The target is a metallo-beta-lactamase domain-containing protein from Saccharothrix.

Target sequence: MPAPHPVARGLVEGDEVAGFTVLDVPGHSPGHIALWRDHDGVLLCGDVFVNVLRLGPPPKFLSYDDRRNRSAMRRLAELRPKLVLFGHGPPLRDPDRLLRLVRGSSRR

Starting antibody Fv, with its heavy chain (HC) and light chain (LC) each numbered sequentially: VH: EVKLVESGGDLVKPGGSLKLSCAASGFDFYEYYMSWVRQTPDKRLEWVATISADGKYTYYPDSVKGRFTISRDNAKNTLYLQIDSLKSEDTAIYFCARIFILLVFDYWGQGTSVTVSS VL: DIVMTQSPATLSVTPGDRVSLSCRASQTVRQKLHWYQQKSHESPRLLIKFASQLQSGIPSRFSGSGSGSDFTLSINSVEPEDVGVYYCQNTYKKTATFGGGTKLEIK

Predicted complex (target, then binder):
């Protein structure tokens, strides 16, 4: 029987960790967070986006709630980060790439 | 179009109770944190309640904690605010607001008026 | 609690003027400072988020600047439709505290 995946406890929207603000962005996983450092525009988005071969959402069937992840993608893109670090793939320094992705992929 | 429509505001006596409703449409309601924000007669704005998208977590400022209860029904796309032990200082227009990120309110309803008077 | 102080309380201007509205926080809110507009008989509308990010659909004559505890909303060339009350809001450390507002009116 597979063990349940532990969720980091005590971190909620608005908490501060090492100069980053915690953002609650469930979708790819139930307890998914992003870390946002507003003074220099650094976003640690985890797996809300992946940047392997091309920038995009994680595969739909690997997400707990793909619609919530798409909402998270739209909200994070609107922060217009100057630097995005991903759980998978190289960094991104073009904030308009996230906006173009979420606006160009409105399939719902 | 994002649309938030509040209802249930009334003239009530101190010590009474009231339940406000907010009907949401034009977006996937269950994806968003929601809040109530009130505007008192002197035009000041005050955040009074927030609920997480799945309804599991609620947050209140100390000024209303214990008297205000926010809830939601995601199947009906409706947000609620139960106000108990009403006080004259609760007299306000109550807005339903959608949260972008943190407590940033990107869409607001038209408001519903609550007056607490003897 | 963080106190948000807006000045001036009322600003009377002529269409075409460049105006600046001030918002000061009693302690640092970093860049977690947002601006709302409320026109007569309407609900508030988000203008600027995170000090300087213009909300989608808001005219480019609006801009925001500042960080820490001193913030400014600027309107490059005021139009008659800009009449209303402007509120700043801090969201630092899980709070939502609004300033008292600045009323913008046309002479």
């Amino acid at each position: 029987m597979p063990a349940p995946h532990p969720v980091a406890r005590g971190l909620v929207e608005g908490d501060e960790v090492a100069g980053f603000t915690v953002l609650d962005v469930p979708g790819h996983s139930p307890g998914h967070i992003a870390l946002w450092r507003d003074h220099d525009g650094v976003l640690l988005c985890g797996d809300v986006f992946v940047n392997v071969l091309r920038l995009g959402p994680p595969p739909k069937f690997l997400s707990y709630d793909d619609r919530r992840n798409r909402s998270a993608m739209r909200r994070l893109a609107e922060l217009r980060p100057k630097l995005v670090l991903f759980g998978h793939g190289p960094p991104l320094r073009d904030p308009d790439r996230l906006l173009r992705l979420v606006r160009g992929s409105s399939r719902r | 179009e994002v649309k938030l429509v509040e209802s249930g505001g009334d003239l009530v006596k101190p010590g009474g109770s009231l339940k406000l409703s907010c009907a949401a449409s034009g977006f996937d309601f269950y994806e968003y944190y929601m809040s109530w924000v009130r505007q008192t007669p002197d035009k000041r704005l005050e955040w009074v309640a927030t609920i997480s998208a799945d309804g599991k977590y609620t947050y209140y400022p100390d000024s209303v904690k214990g008297r205000f209860t926010i809830s939601r029904d995601n199947a009906k796309n409706t947000l609620y605010l139960q106000i108990d032990s009403l006080k004259s200082e609760d007299t306000a227009i109550y807005f339903c607001a959608r949260i972008f990120i943190l407590l940033v309110f990107d869409y607001w309803g038209q408001g519903t008026s609550v007056t607490v008077s003897s | 609690d963080i106190v948000m102080t807006q000045s001036p309380a009322t600003l009377s201007v002529t269409p075409g003027d460049r105006v600046s509205l001030s918002c000061r926080a009693s302690q640092t809110v970093r860049q977690k400072l947002h601006w709302y507009q409320q026109k007569s008989h309407e609900s508030p509308r988000l203008l600027i988020k995170f000090a300087s990010q213009l909300q989608s659909g808001i005219p480019s004559r609006f801009s925001g600047s500042g960080s820490g505890s001193d913030f400014t909303l600027s309107i490059n060339s005021v139009e008659p439709e800009d009449v209303g009350v402007y509120y700043c809001q801090n969201t630092y450390k899980k709070t939502a505290t609004f300033g008292g507002g600045t009323k913008l009116e046309i002479k």

All structures and binding outcomes here come from computation, and none has been checked by experiment.

Q: What does LC K93→G do to the starting design?

A: Predicted binding is about the same. This CDR-L3 lysine only grazes target G14, and glycine makes no lasting contact, so there seems little to lose. The starting design remains the incumbent, the best design so far, on which each candidate is built.

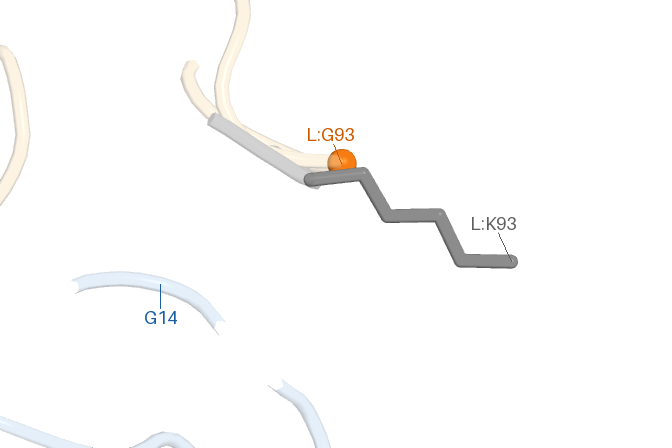
LC K93→G beside target G14, with the old side chain in gray, the new one in orange and target residues in blue. Dashes in these pictures mark polar contacts in a single prediction; the discussion ignores those that don't recur across predictions.

Q: How does HC Y30→I/E31→Q fare in CDR-H1?

A: It leaves predicted binding essentially unchanged. Tyrosine lies against target R67 and R68, with a backbone hydrogen bond to R68, whereas isoleucine just brushes R68. Glutamine keeps glutamate's packing on target R68 and S71 but cannot form its salt bridge with R74. The contacts do not explain why these losses cost so little. Neither mutation is kept.

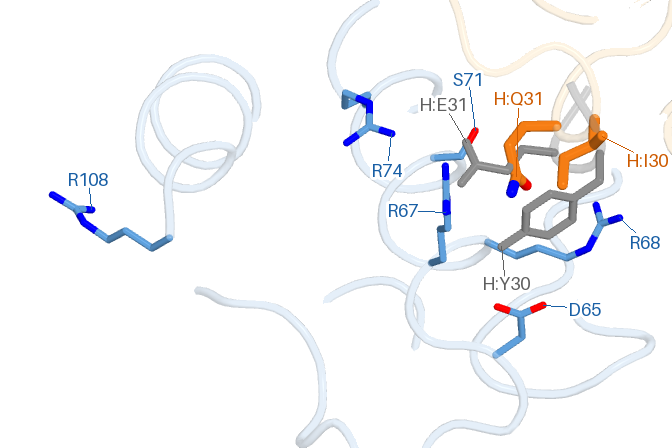
HC Y30→I/E31→Q with target R67, R68, S71 and R74.

Q: What about HC Y57→H in CDR-H2?

A: No real change in binding is predicted. Neither ring makes steady contact with the target, which probably explains the indifference. The incumbent stays.

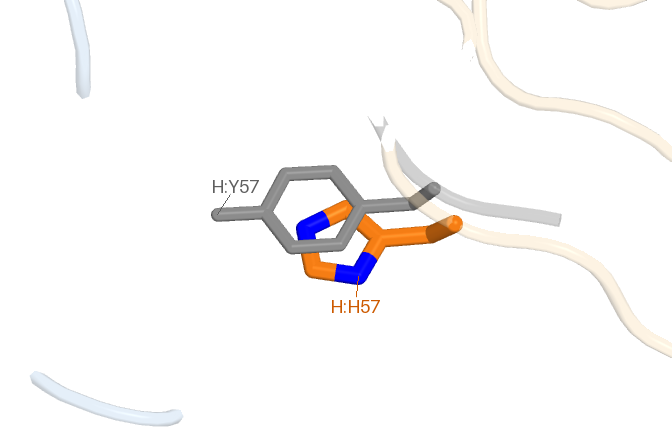
HC Y57→H, with no target residue near enough to be drawn.

Q: What happens with HC E31→D/LC Q31→K?

A: The pair is predicted to boost binding. In CDR-H1, the shorter aspartate trades the salt bridge with target R74 for salt bridges with R67 and R68, and hydrogen-bonds to S71. Its carboxylate appears well placed for this arginine-rich helix.

In CDR-L1, lysine retains glutamine's backbone hydrogen bond and packing with target D38 and also reaches H39. A positive charge plausibly suits the acidic D38, although it comes close to target K82. Either mutation could account for the gain, and both enter the new incumbent.

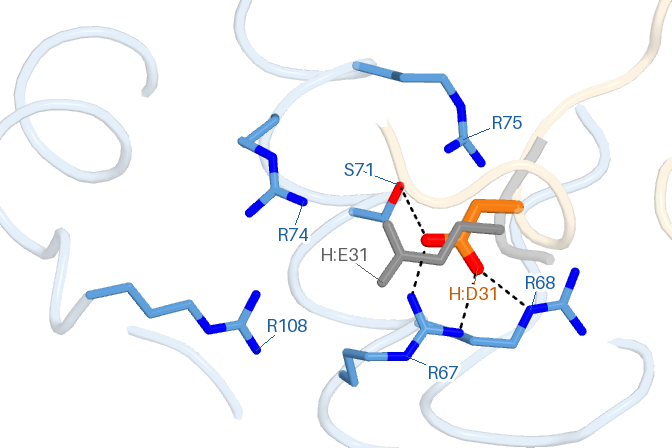
HC E31→D with target R67, R68, S71 and R74.

Q: What follows from HC Y30→F?

A: Predicted binding holds level. Phenylalanine still rests on target R68, though the backbone hydrogen bond to that residue is lost. The tyrosine hydroxyl seems dispensable here, and the incumbent keeps Y30.

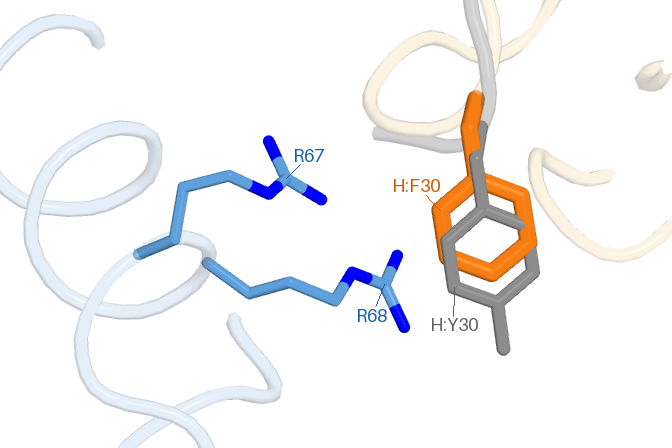
HC Y30→F next to target R67 and R68.

Q: How does HC F100→Y perform in CDR-H3?

A: It makes little difference to predicted binding. Phenylalanine packs against target R75, E78 and L79. Tyrosine adds hydrogen bonds to the backbone of R75 and L79 but gives up the packing on L79, perhaps an even trade. F100 stays.

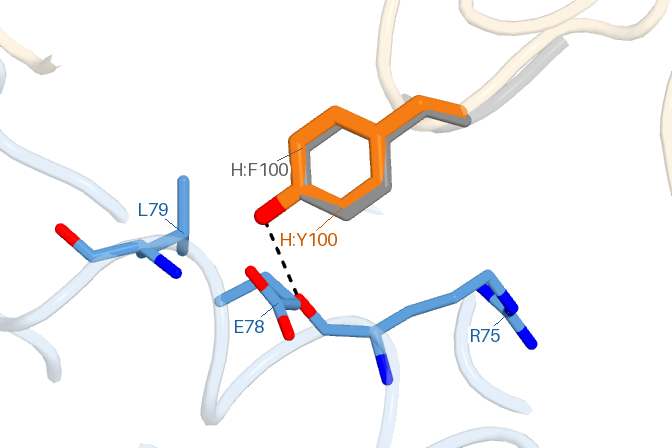
HC F100→Y with target R75, E78 and L79.

Q: What is the effect of HC D31→G/L102→Y?

A: Predicted binding is weaker. Glycine loses the salt bridges with target R67 and R68 and only skims S71. In CDR-H3, tyrosine keeps leucine's backbone hydrogen bond and packing with target E13, but lies against G14 in place of T21 and L23. The larger ring may fit poorly, or glycine may loosen CDR-H1; this candidate cannot separate the possibilities. Both mutations are dropped.

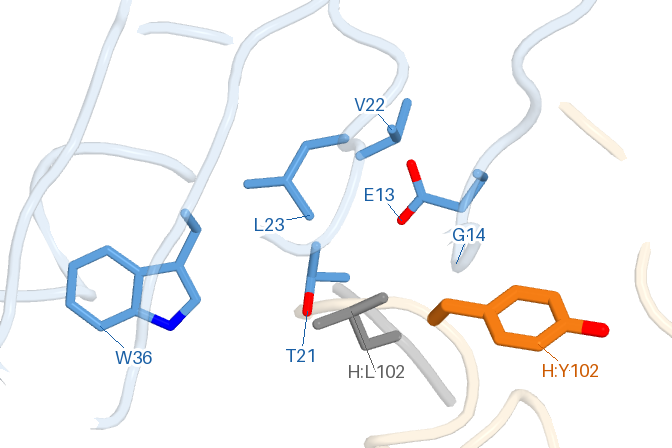
HC L102→Y with target E13, G14, T21 and L23.

Q: And HC Y30→F/D31→N?

A: This combination is predicted to diminish binding. Phenylalanine packs on target R67 and R68 and holds the backbone hydrogen bond to R68. Asparagine touches R68 and S71 without aspartate's salt bridges or its hydrogen bond to S71, and LC K31 loses its backbone hydrogen bond to target D38. Since Y30→F alone is neutral, suspicion falls on asparagine, by itself or in this pairing. The incumbent is unchanged.

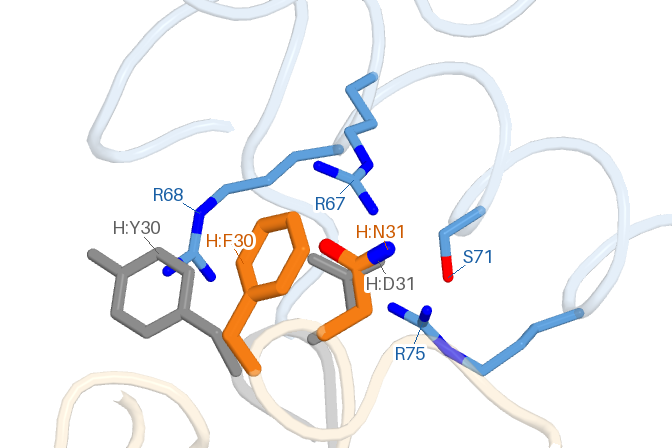
HC Y30→F/D31→N with target R67, R68 and S71.

Q: Where does HC D31→S leave the design?

A: Binding is predicted to be much as before. Serine merely packs on target R68, losing the salt bridges and the contacts with S71. Meanwhile HC Y30 gains a hydrogen bond to target D65, and HC A53 a backbone hydrogen bond to R68. These may compensate, although the D65 bond also appears in the glycine candidate. Lost charge alone therefore cannot explain the earlier setbacks. D31 is retained.

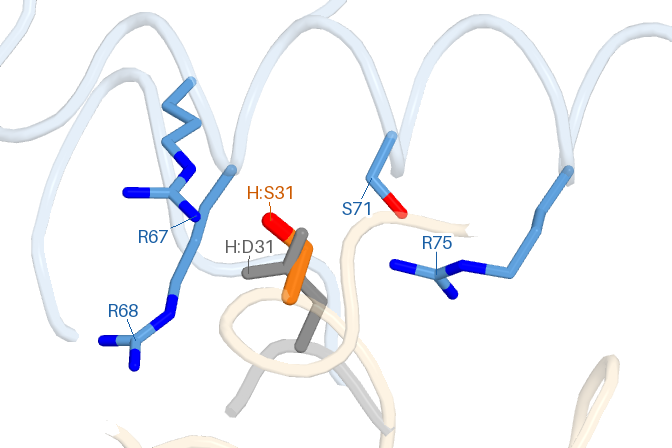
HC D31→S near target R67, R68 and S71.

Q: What comes of HC Y32→L in CDR-H1?

A: The prediction for binding hardly moves. Tyrosine leans on target R75, which leucine scarcely reaches, suggesting that this contact contributes little. The mutation is set aside.

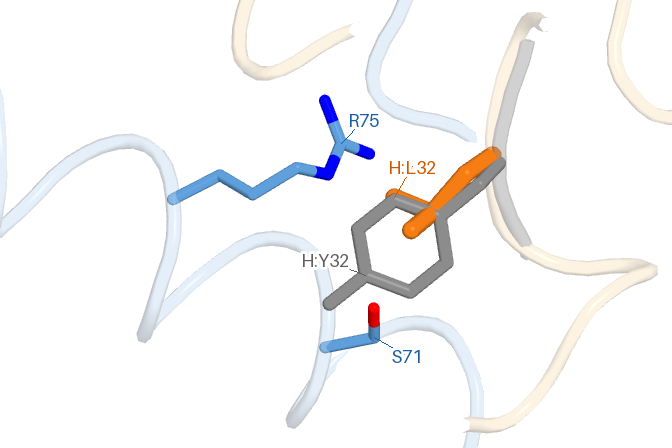
HC Y32→L with target S71 and R75.

Q: How does HC L102→S/LC L54→I compare with the incumbent?

A: The two designs are roughly tied in predicted binding. Serine preserves the backbone hydrogen bond to target E13 but sheds leucine's packing on E13, T21 and L23. In CDR-L2, isoleucine grazes target R80, where leucine has no steady contact, and elsewhere HC Y57 settles against target V12. Leucine's packing thus seems replaceable, at least in this combination. Neither mutation goes forward.

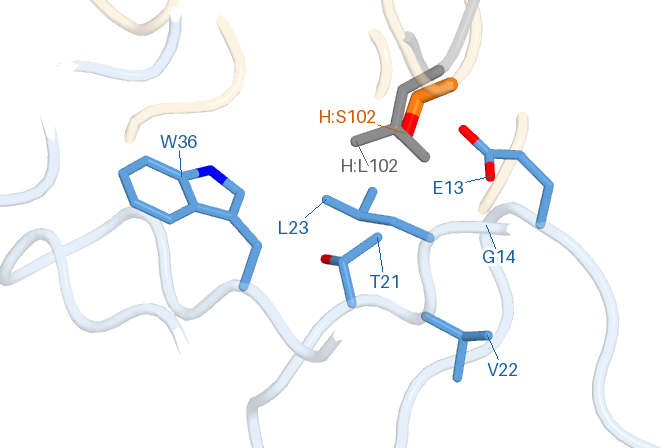
HC L102→S with target E13, T21 and L23.

Q: What does LC Q53→I do in CDR-L2?

A: Predicted binding is stronger. Glutamine offers a hydrogen bond to the backbone of target L79, while isoleucine packs against W36, L79 and R80. The likely reason is that covering this largely nonpolar patch is worth more than a hydrogen bond that water can also supply. I53 joins HC D31 and LC K31 in the incumbent.

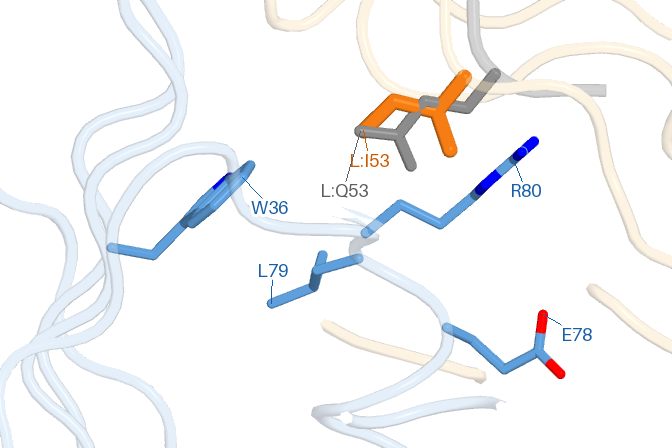
LC Q53→I with target W36, L79 and R80.

Q: What happens with LC F50→E, also in CDR-L2?

A: There is no clear shift in predicted binding. Phenylalanine packs on target W36 and L79. Glutamate instead hydrogen-bonds to W36 and sits near the like charge of target D38, and CDR-H3 loses some packing. A new salt bridge from LC R30 to D38 may help offset these costs. F50 remains.

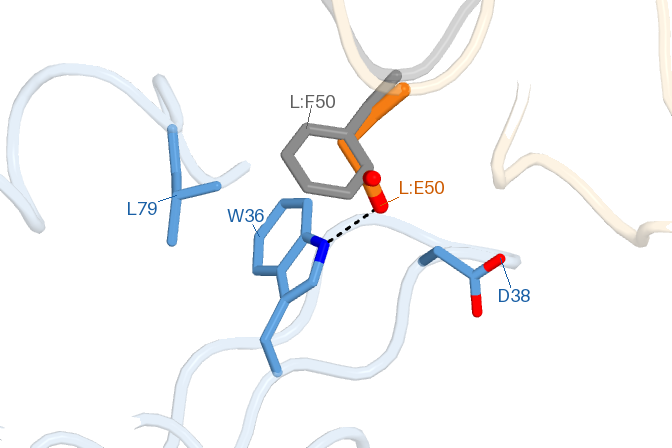
LC F50→E with target W36, D38 and L79.

Q: How about LC V29→I in CDR-L1?

A: Predicted binding stays about where it is. Neither residue has a lasting contact with the target, so the extra carbon presumably has little to act on. The incumbent stands.

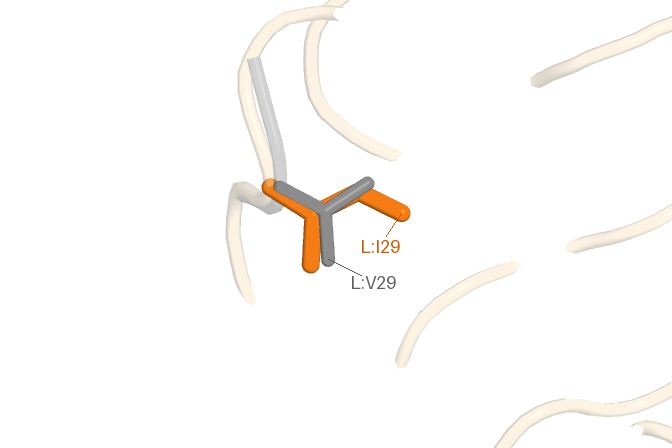
LC V29→I, with no target residue within drawing range.

Q: What is the result of LC K31→N?

A: It is predicted to diminish binding. In the incumbent, lysine packs on target D38 and H39 and hydrogen-bonds to the H39 backbone. The shorter, uncharged asparagine touches only D38, and some contacts across the interface loosen, including that of LC K49 with target E78. Lysine's reach, its charge or both appear useful at this loop, and K31 is kept.

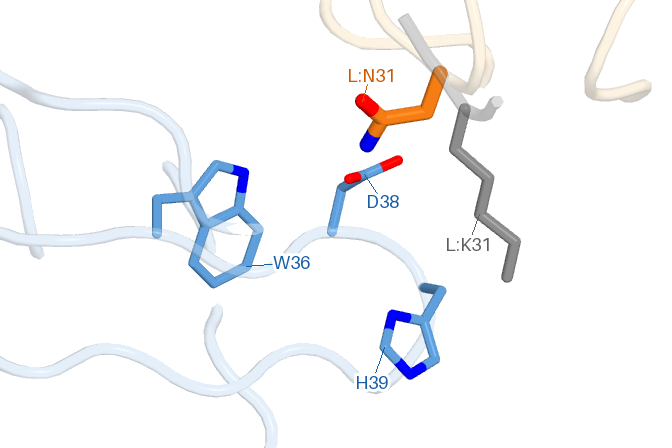
LC K31→N with target D38 and H39.

Q: How does HC F100→W/LC K32→R turn out?

A: Predicted binding is comparable to the incumbent's. Tryptophan maintains the packing on target R75, E78 and L79 and adds a hydrogen bond to the R75 backbone. In CDR-L1, arginine preserves lysine's salt bridge with target E16 and hydrogen bond to T21, but only packs on D38, which now pairs with LC R30. Similar chemistry seems to do a similar job, and neither mutation is adopted.

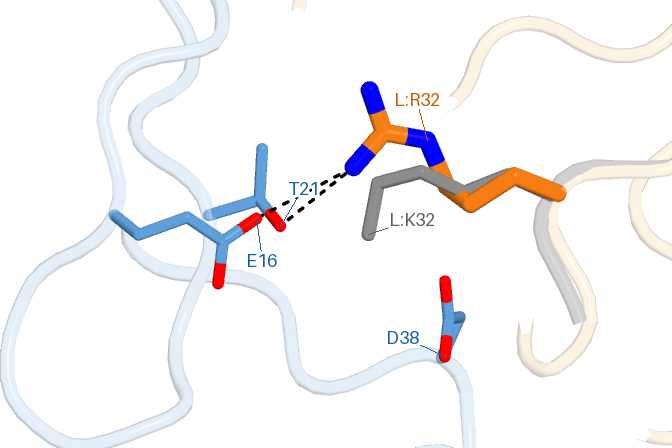
LC K32→R with target E16, T21 and D38.

Q: What does HC Y30→H/LC F50→W do?

A: Together they give weaker predicted binding. Histidine only brushes target R67 and R68, losing tyrosine's packing and hydrogen bonds with R68. Tryptophan keeps phenylalanine's contacts with target W36 and L79 and extends to D38. Each position has tolerated lost contacts in other candidates, so the contacts do not settle which mutation is responsible. The incumbent stays.

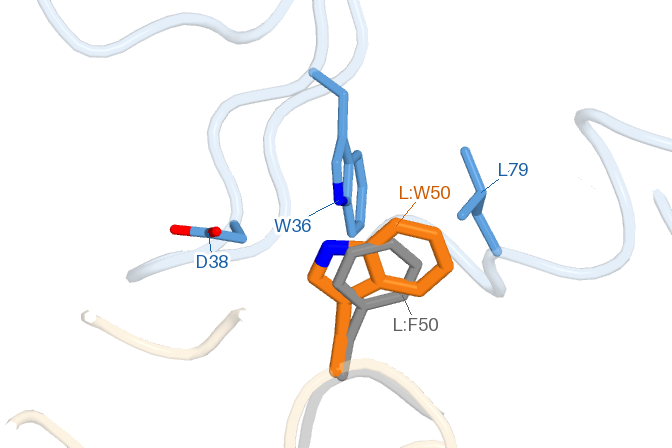
LC F50→W with target W36, D38 and L79.

Q: Which design is best overall, and what does this target want from a binder?

A: The best carries HC E31→D/LC Q31→K/LC Q53→I. Its modelled interface is confident, and its predicted binding is far stronger than the starting design's.

Final sequence: VH: EVKLVESGGDLVKPGGSLKLSCAASGFDFYDYYMSWVRQTPDKRLEWVATISADGKYTYYPDSVKGRFTISRDNAKNTLYLQIDSLKSEDTAIYFCARIFILLVFDYWGQGTSVTVSS VL: DIVMTQSPATLSVTPGDRVSLSCRASQTVRKKLHWYQQKSHESPRLLIKFASILQSGIPSRFSGSGSGSDFTLSINSVEPEDVGVYYCQNTYKKTATFGGGTKLEIK

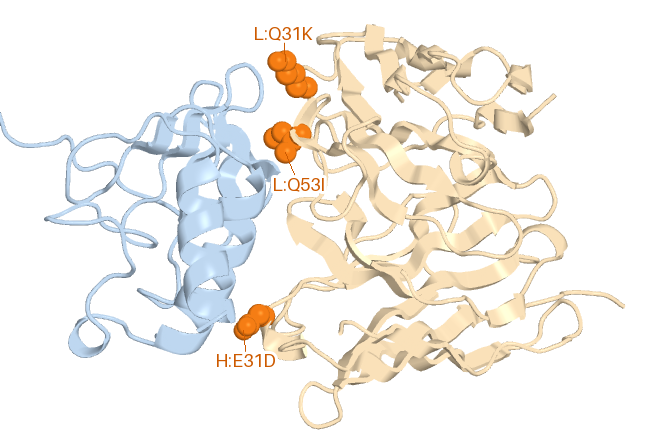
The final complex, with the target in pale blue, the binder in pale orange and the side chains that differ from the start as orange spheres.

The predictions favor a branched hydrophobic side chain at LC 53, covering target W36, L79 and R80, and a long, positive lysine at LC 31, reaching target D38 and H39. These positions have the clearest support from single mutations.

Elsewhere, the favored design matches the target's charges. HC D28 and D31 face target R67 and R68, although serine also serves at HC 31. LC R30, K32 and K94 meet the acidic target residues E16, D38 and D15, and LC K49 meets E78. Between these regions, HC F100, I101 and L102 and LC F50 cover target L23, L79 and W36. Every aromatic tried at HC 100 is tolerated, and less polar packing at HC 102 or LC 50 is not necessarily required, since serine and glutamate, respectively, appear in candidates that hold level.

The predictions argue against asparagine at LC 31 and against the combinations HC D31→G/L102→Y, HC Y30→F/D31→N and HC Y30→H/LC F50→W. The mutations tried at positions with little target contact, such as HC 57, LC 29 and LC 93, bring no predicted gain.